The target is a CBM2 domain-containing protein from Micromonosporaceae, and the binder is a nanobody. The site is mostly a beta-sheet face, with small side chains and an exposed tryptophan. All structures and binding outcomes here are computed, not measured.

Target sequence: MSHRSFAVAAGFAASLLMPVAPAAAAADEVCNIGYVTNGDTRSFTAGIVITNIGPSTLYGWTLKFSLPAGQTFINGWEADFKVDGQDVTGTSLQYNKDVQRGGSVTVGFNAHGNATTPGPAEFRVNNYVCTTG

Starting nanobody: QWQLVESGGGLVQAGGSLRLSCTASGFSLIGYTLGWYRQTAGNEREWVAWISRGGSANYADSVKGRFTISRDNAKNTVYLQMNSLKPEDTAVYYCAALEARRPSIALYFYWGQGTPVTVSS

Predicted starting complex, target first:
Amino acid sequence: MSHRSFAVAAGFAASLLMPVAPAAAAADEVCNIGYVTNGDTRSFTAGIVITNIGPSTLYGWTLKFSLPAGQTFINGWEADFKVDGQDVTGTSLQYNKDVQRGGSVTVGFNAHGNATTPGPAEFRVNNYVCTTG
Amino acid sequence: QWQLVESGGGLVQAGGSLRLSCTASGFSLIGYTLGWYRQTAGNEREWVAWISRGGSANYADSVKGRFTISRDNAKNTVYLQMNSLKPEDTAVYYCAALEARRPSIALYFYWGQGTPVTVSS
């Protein structure tokens, strides 16, 4: 499994001909998603690590993503999940709603189907598109 | 090293009850969602129940009303109370924990060794 929240290396090596551009302060750099699965050809459990990579504390969060075709959401934990077809919305609970800068929360779910790699094409938290990895 | 150890399985007549226990060693269960799974020979592991860190539980349709999951964080243990057992409940029962980790983007799914349950008709 990949170990890292996404990080842009700010350091330089002698081989750098493509400097990392300074990140413009973009609203889209608010959240990072780690997505992992465990299962077999008919069902799997997924874990989602939500990390606040933005400049301030999140006070309540709503996670949104769509399951790839062939997968069906069953239930989940550590969020209040609502499902509409392939679209999944997970809303924070009282005890995990406040996520300080650099903090993380983990949610999970069970699904029918065979897990795909890569997973859902896009994750959003509070309508921001999250980085992945 | 992290381990989960299941116990409490055995042979029971249909209609009977068993209480399964799963105790963690090497780590504390407090920060984890815990689940029970079961497996029959030649089949995939089937989810049975889970309990969140906050104590919310959910169950597979096949066991709702008959099984109860609970946790005792002070004893580092999760339980599955199985009532009104049916021959279809015969399986090896496994507990599992998810490890939440920062700054890692890894999610570890830890399994115990399993405890066999046989329900005779």

Numbering is sequential along each chain, with no antibody scheme. Initially, CDR1 and CDR2 meet target W77 and E78, CDR3 lies across the strands around target V36, and framework residues reach target T45 and N110.

## Variant 1: N58T+S104T+I105M+F109Y

In CDR2, N58 grazes target N75. In CDR3, S104 has no steady contact, I105 rests against target G34 and G133, and F109 covers target N38 and T45.

Predicted affinity is about unchanged, so the start remains the running best. The pose shifts: M105 spreads over target G34, Y35, V36 and V49, but Y109 loses T45, and binder T33 loses its hydrogen bond to target E78. Gains and losses may cancel.

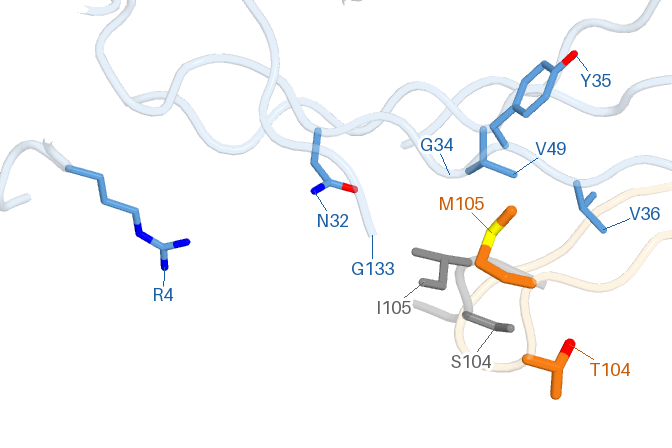
Binder edits I105M+S104T near target G34, V36 and V49, with old side chains gray, new ones orange and target residues blue. Throughout, dashed lines are the polar contacts of just the one model drawn; the discussion ignores those that don't recur across predictions.

## Variant 2: I105N

A polar amide replaces the isoleucine lying against target G34 and G133. This is predicted to impair binding and is dropped. No reliable pose emerges, so one can only suggest that the loop, as it sits here, benefits from that nonpolar contact.

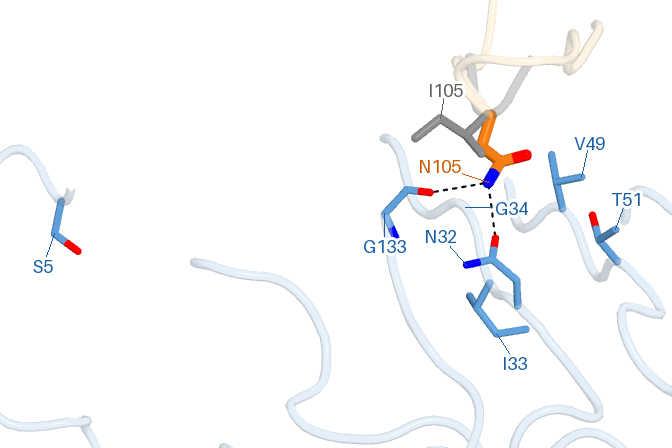
Binder edit I105N near target G34, V49 and G133.

## Variant 3: L98K+R102F

In CDR3, L98 touches target W77, while R102 hydrogen-bonds to target S104 and the backbone of target G102.

Predicted affinity is lower, and neither edit is kept. The pose is uncertain. Phenylalanine cannot make arginine's hydrogen bonds, and lysine brings charge to a nonpolar contact, so either could be responsible.

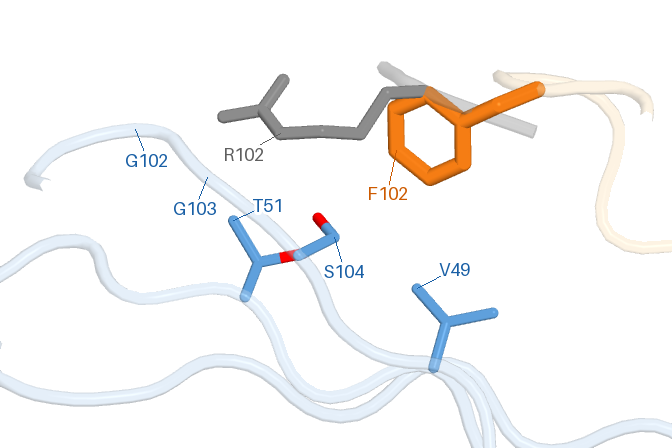
Binder edit R102F beside target G102 and S104.

## Variant 4: R102N

The arginine reaching target G102 and S104 now changes alone, to a shorter, neutral residue. The edit is predicted to be harmful and is discarded. With no dependable pose, a plausible guess is that asparagine lacks the reach for those hydrogen bonds.

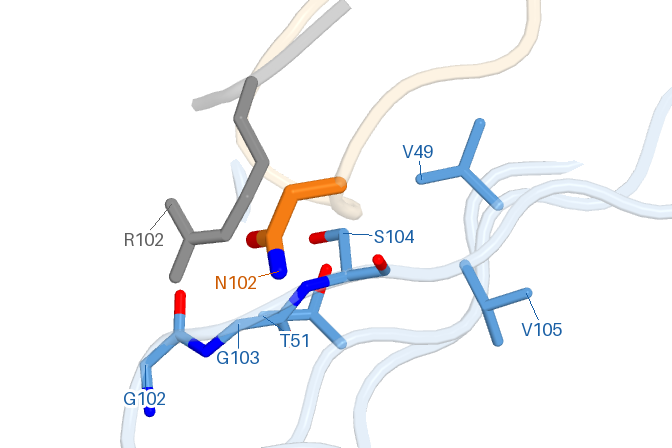
Binder edit R102N near target G102 and S104, with the variant laid onto the earlier design's pose.

## Variant 5: S52G+N58Y+R102P+I105R

In CDR2, S52 brushes target E78 and Y95, and N58 brushes N75. Binder R102 bonds to target G102 and S104, and I105 meets G34 and G133.

The set is predicted to impair binding, leaving the running best unchanged. Its placement is unresolved. Losing R102 is a feature shared with variants 3 and 4, though the other edits may contribute.

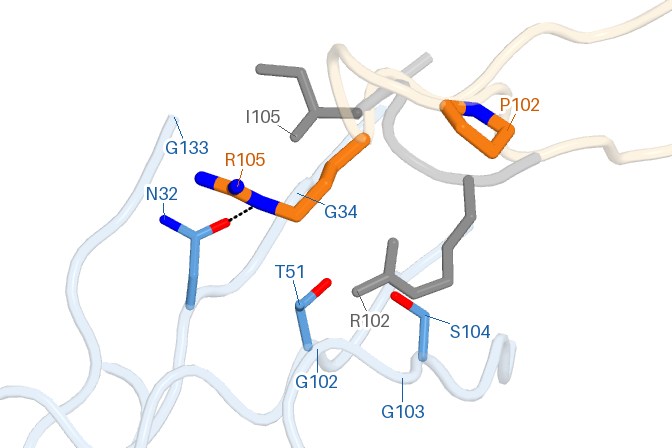
Binder edits I105R+R102P near target G34, G102, S104 and G133.

## Variant 6: R53N+N58L+L98F+L107F

R53 in CDR2 forms a salt bridge with target E78 and leans on Y95, while N58 skims target N75. In CDR3, L98 contacts target W77, and L107 contacts V36 and G47.

Predicted affinity is lower, and the set is dropped. No clear pose is available, but removing the salt bridge or crowding the sheet with two rings could explain it.

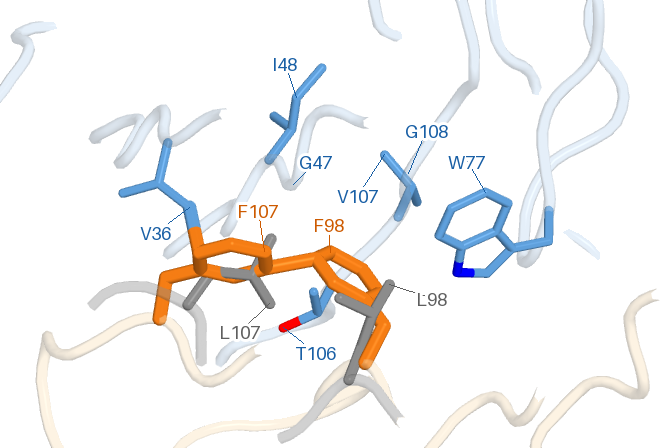
Binder edits L107F+L98F near target V36, G47 and W77.

## Variant 7: T33A+L107P

T33 in CDR1 touches target W77 and hydrogen-bonds to E78. Binder L107 sits over target V36 and G47.

The pair is predicted to improve binding and becomes the running best. A33 touches E78 without the hydrogen bond, and P107 lies against target G34, V36 and V49. Binder Y37, F109 and W111 gain packing with target T45, T37 and N38 respectively, while I105 leaves G133. Proline may stiffen CDR3 and seat it closer to the sheet, but neither edit is tested alone.

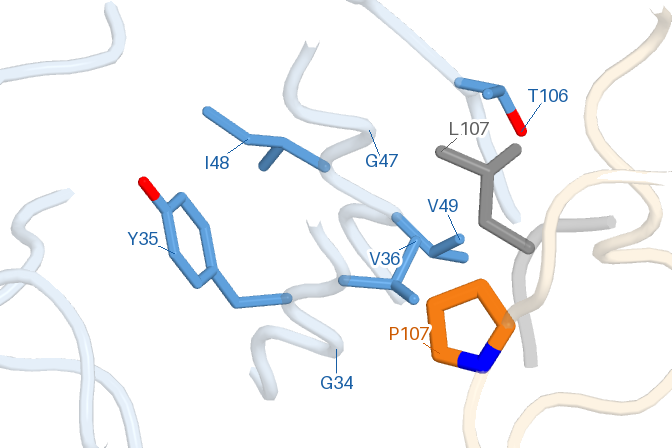
Binder edit L107P near target G34, V36 and V49.

## Variant 8: A33S+W50Y+S52N+F109W

Binder A33 touches target E78, W50 in CDR2 covers G76 and W77, and S52 grazes E78 and Y95. Binder F109 nestles among target V36, T37, N38, T45 and A46.

Predicted affinity is far lower, so variant 7 stays. There is no trustworthy pose. Shrinking one well-packed aromatic while enlarging another may spoil the fit.

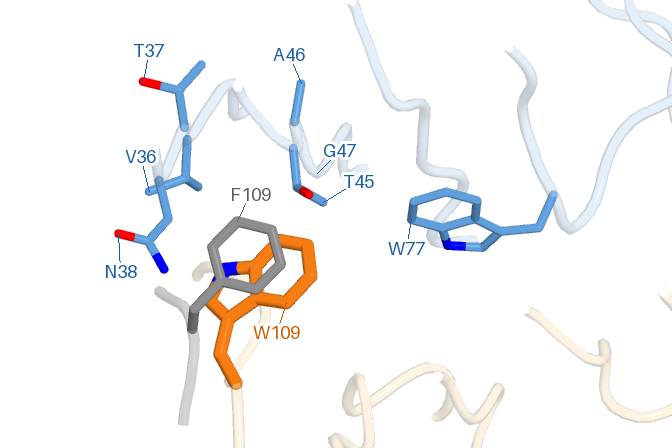
Binder edit F109W near target V36, N38 and T45.

## Variant 9: I105N

The edit from variant 2 returns, now in a binder carrying A33 and P107, where I105 has no steady target contact.

It is predicted to improve binding greatly and is carried forward. N105 hydrogen-bonds to target T51, while binder N58 and P107 gain packing with target N75 and G47 respectively. The earlier pair of edits probably repositioned the loop, leaving little isoleucine contact to lose and a hydroxyl within the amide's reach. An edit's value can reverse when its neighbors change.

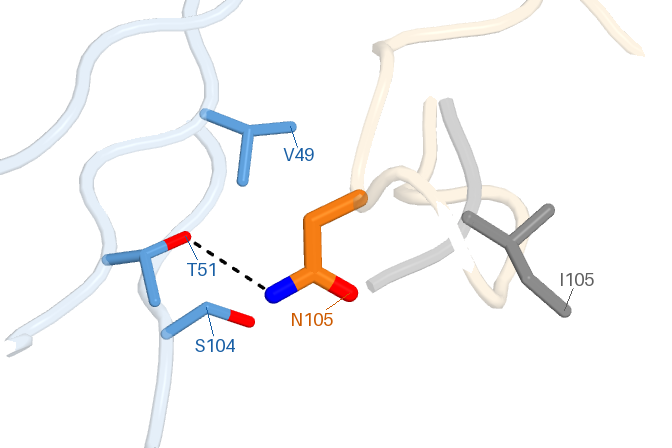
Binder edit I105N near target V49, T51 and S104, with the old binder laid onto the new pose.

## Variant 10: S28T+N58F+E99I+A100K

S28 in CDR1 has no steady contact. Binder N58 touches target N75 and hydrogen-bonds to the G76 backbone. In CDR3, E99 bonds to target T106, and A100 touches V49.

The combination is predicted to be harmless but no advance, and is not kept. F58 spans target N75, G76 and W77, and K100 adds a hydrogen bond to target S104. Losing the bonds to G76 and T106 may offset these gains.

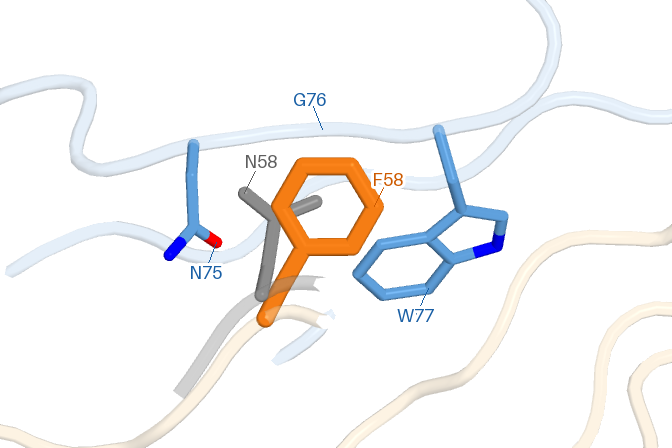
Binder edit N58F beside target N75, G76 and W77.

## Variant 11: A106E

A106 in CDR3 only skims target V49. With glutamate there, predicted affinity is about the same, and variant 9 remains the running best. E106 is just as marginal a contact, which probably explains why the charge is tolerated.

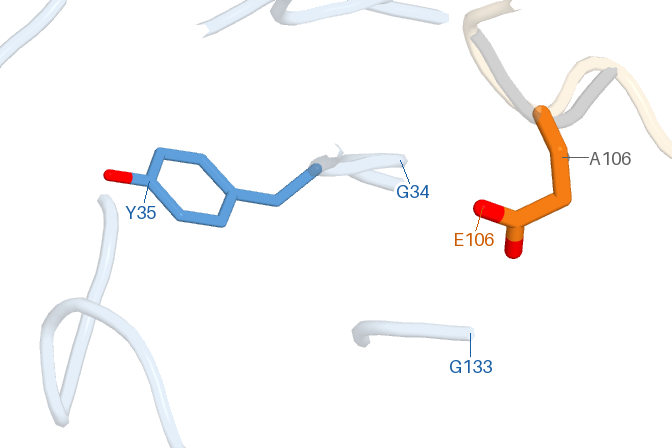
Binder edit A106E with target G34, Y35 and G133.

## Variant 12: N58P+A100V+S104E+F109W

Binder N58 engages target N75 and G76, A100 touches V49, and F109 covers V36, T37, N38 and T45. The binder's S104 has no steady partner.

These edits are predicted to be very harmful and are discarded. P58 cannot donate the hydrogen bond to G76, W109 loses T37, V100 keeps V49, and E104 grazes target G133. Binder N105 also loses its bond to T51, and A33 its contact with W77. F109W appears in both large predicted losses, suggesting that tryptophan fits poorly, although it is never isolated.

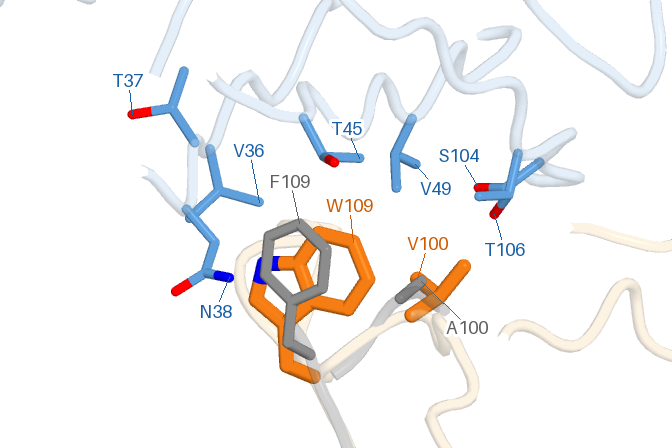
Binder edits F109W+A100V near target V36, N38, T45 and V49.

## Variant 13: R53S+N105Y

Binder R53 lies against target E78 and Y95, with a backbone hydrogen bond to E78, and N105 bonds to target T51.

The pair is predicted to impair binding and is dropped. S53 keeps the backbone bond and adds another to E78, but loses the packing. Y105 gives up the T51 bond and only brushes the surface. Either loss could account for the result.

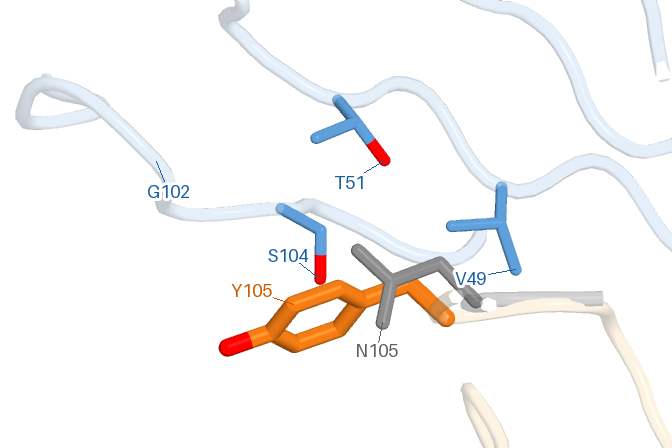
Binder edit N105Y near target V49, T51, G102 and S104.

## Variant 14: G54A+N58Y+A100R+A106E

G54 in CDR2 grazes target Y95, and N58 touches N75 and bonds to the G76 backbone. Binder A100 rests on target V49, which A106 scarcely reaches.

Predicted affinity is higher, making this the running best. Y58 retains the N75 contact and G76 hydrogen bond while adding packing against target W77. The other edited positions keep similar contacts. Binder N105 gains packing with T51, while A33 and Y37 lose theirs with E78 and T45. Tyrosine plausibly combines phenylalanine's ring with asparagine's hydrogen bonding, but it is not isolated here and did not rescue variant 5.

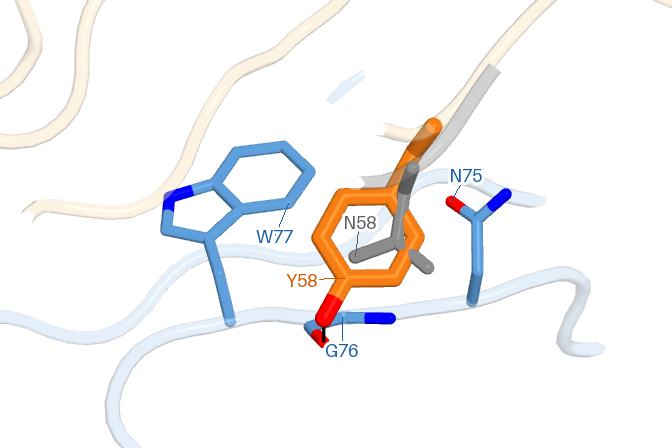
Binder edit N58Y beside target N75, G76 and W77.

## Variant 15: S28T

This adds a methyl group to a CDR1 serine with no steady target contact. The edit is predicted to be harmless, with no gain, and is not kept. T28 also finds no partner, which likely explains the indifference.

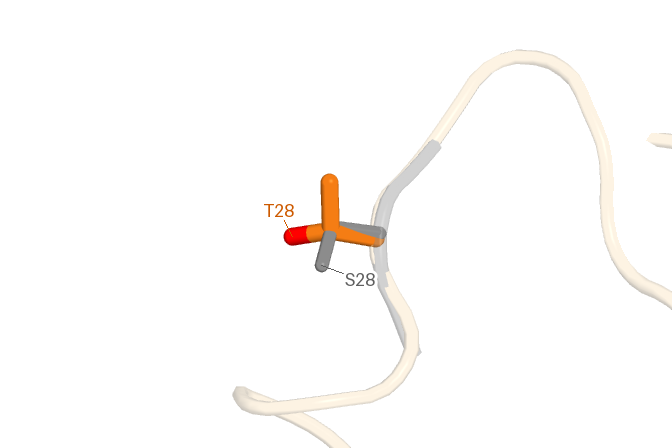
Binder edit S28T, with no target residue close enough to draw.

## The overall best

Variant 14 is the overall best, carrying T33A+G54A+N58Y+A100R+I105N+A106E+L107P. Its predicted affinity is far higher than the start's, and its interface is modelled with confidence.

Final nanobody: QWQLVESGGGLVQAGGSLRLSCTASGFSLIGYALGWYRQTAGNEREWVAWISRAGSAYYADSVKGRFTISRDNAKNTVYLQMNSLKPEDTAVYYCAALERRRPSNEPYFYWGQGTPVTVSS

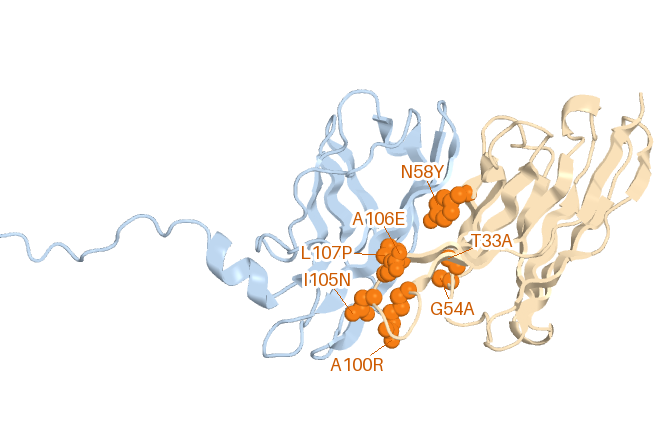
The final complex, with the target pale blue, the binder pale orange and side chains that differ from the start as orange spheres.

## What this target wants

The predictions favor aromatic packing around target W77, supplied by binder W50 and a Y58 that also bonds to the target backbone, with a small A33 alongside. Binder R53 provides a long side chain against target Y95 and a backbone bond to E78. Framework Y37, W47 and W111 meet target T45, N110 and N38.

In CDR3, they favor compact P107 over target G34, V36 and V49, and phenylalanine at 109. With A33 and P107 present, position 105 prefers a small amide that can bond to target T51, the only predicted gain traced to a single edit. Peripheral positions 28 and 106 tolerate the edits tried.

The predictions argue against replacing binder R102, although the final contacts do not explain its role. Less certainly, since these edits came in groups, they disfavor tryptophan at 109, proline at 58, tyrosine at 50 or 105, replacing L98 and shortening R53.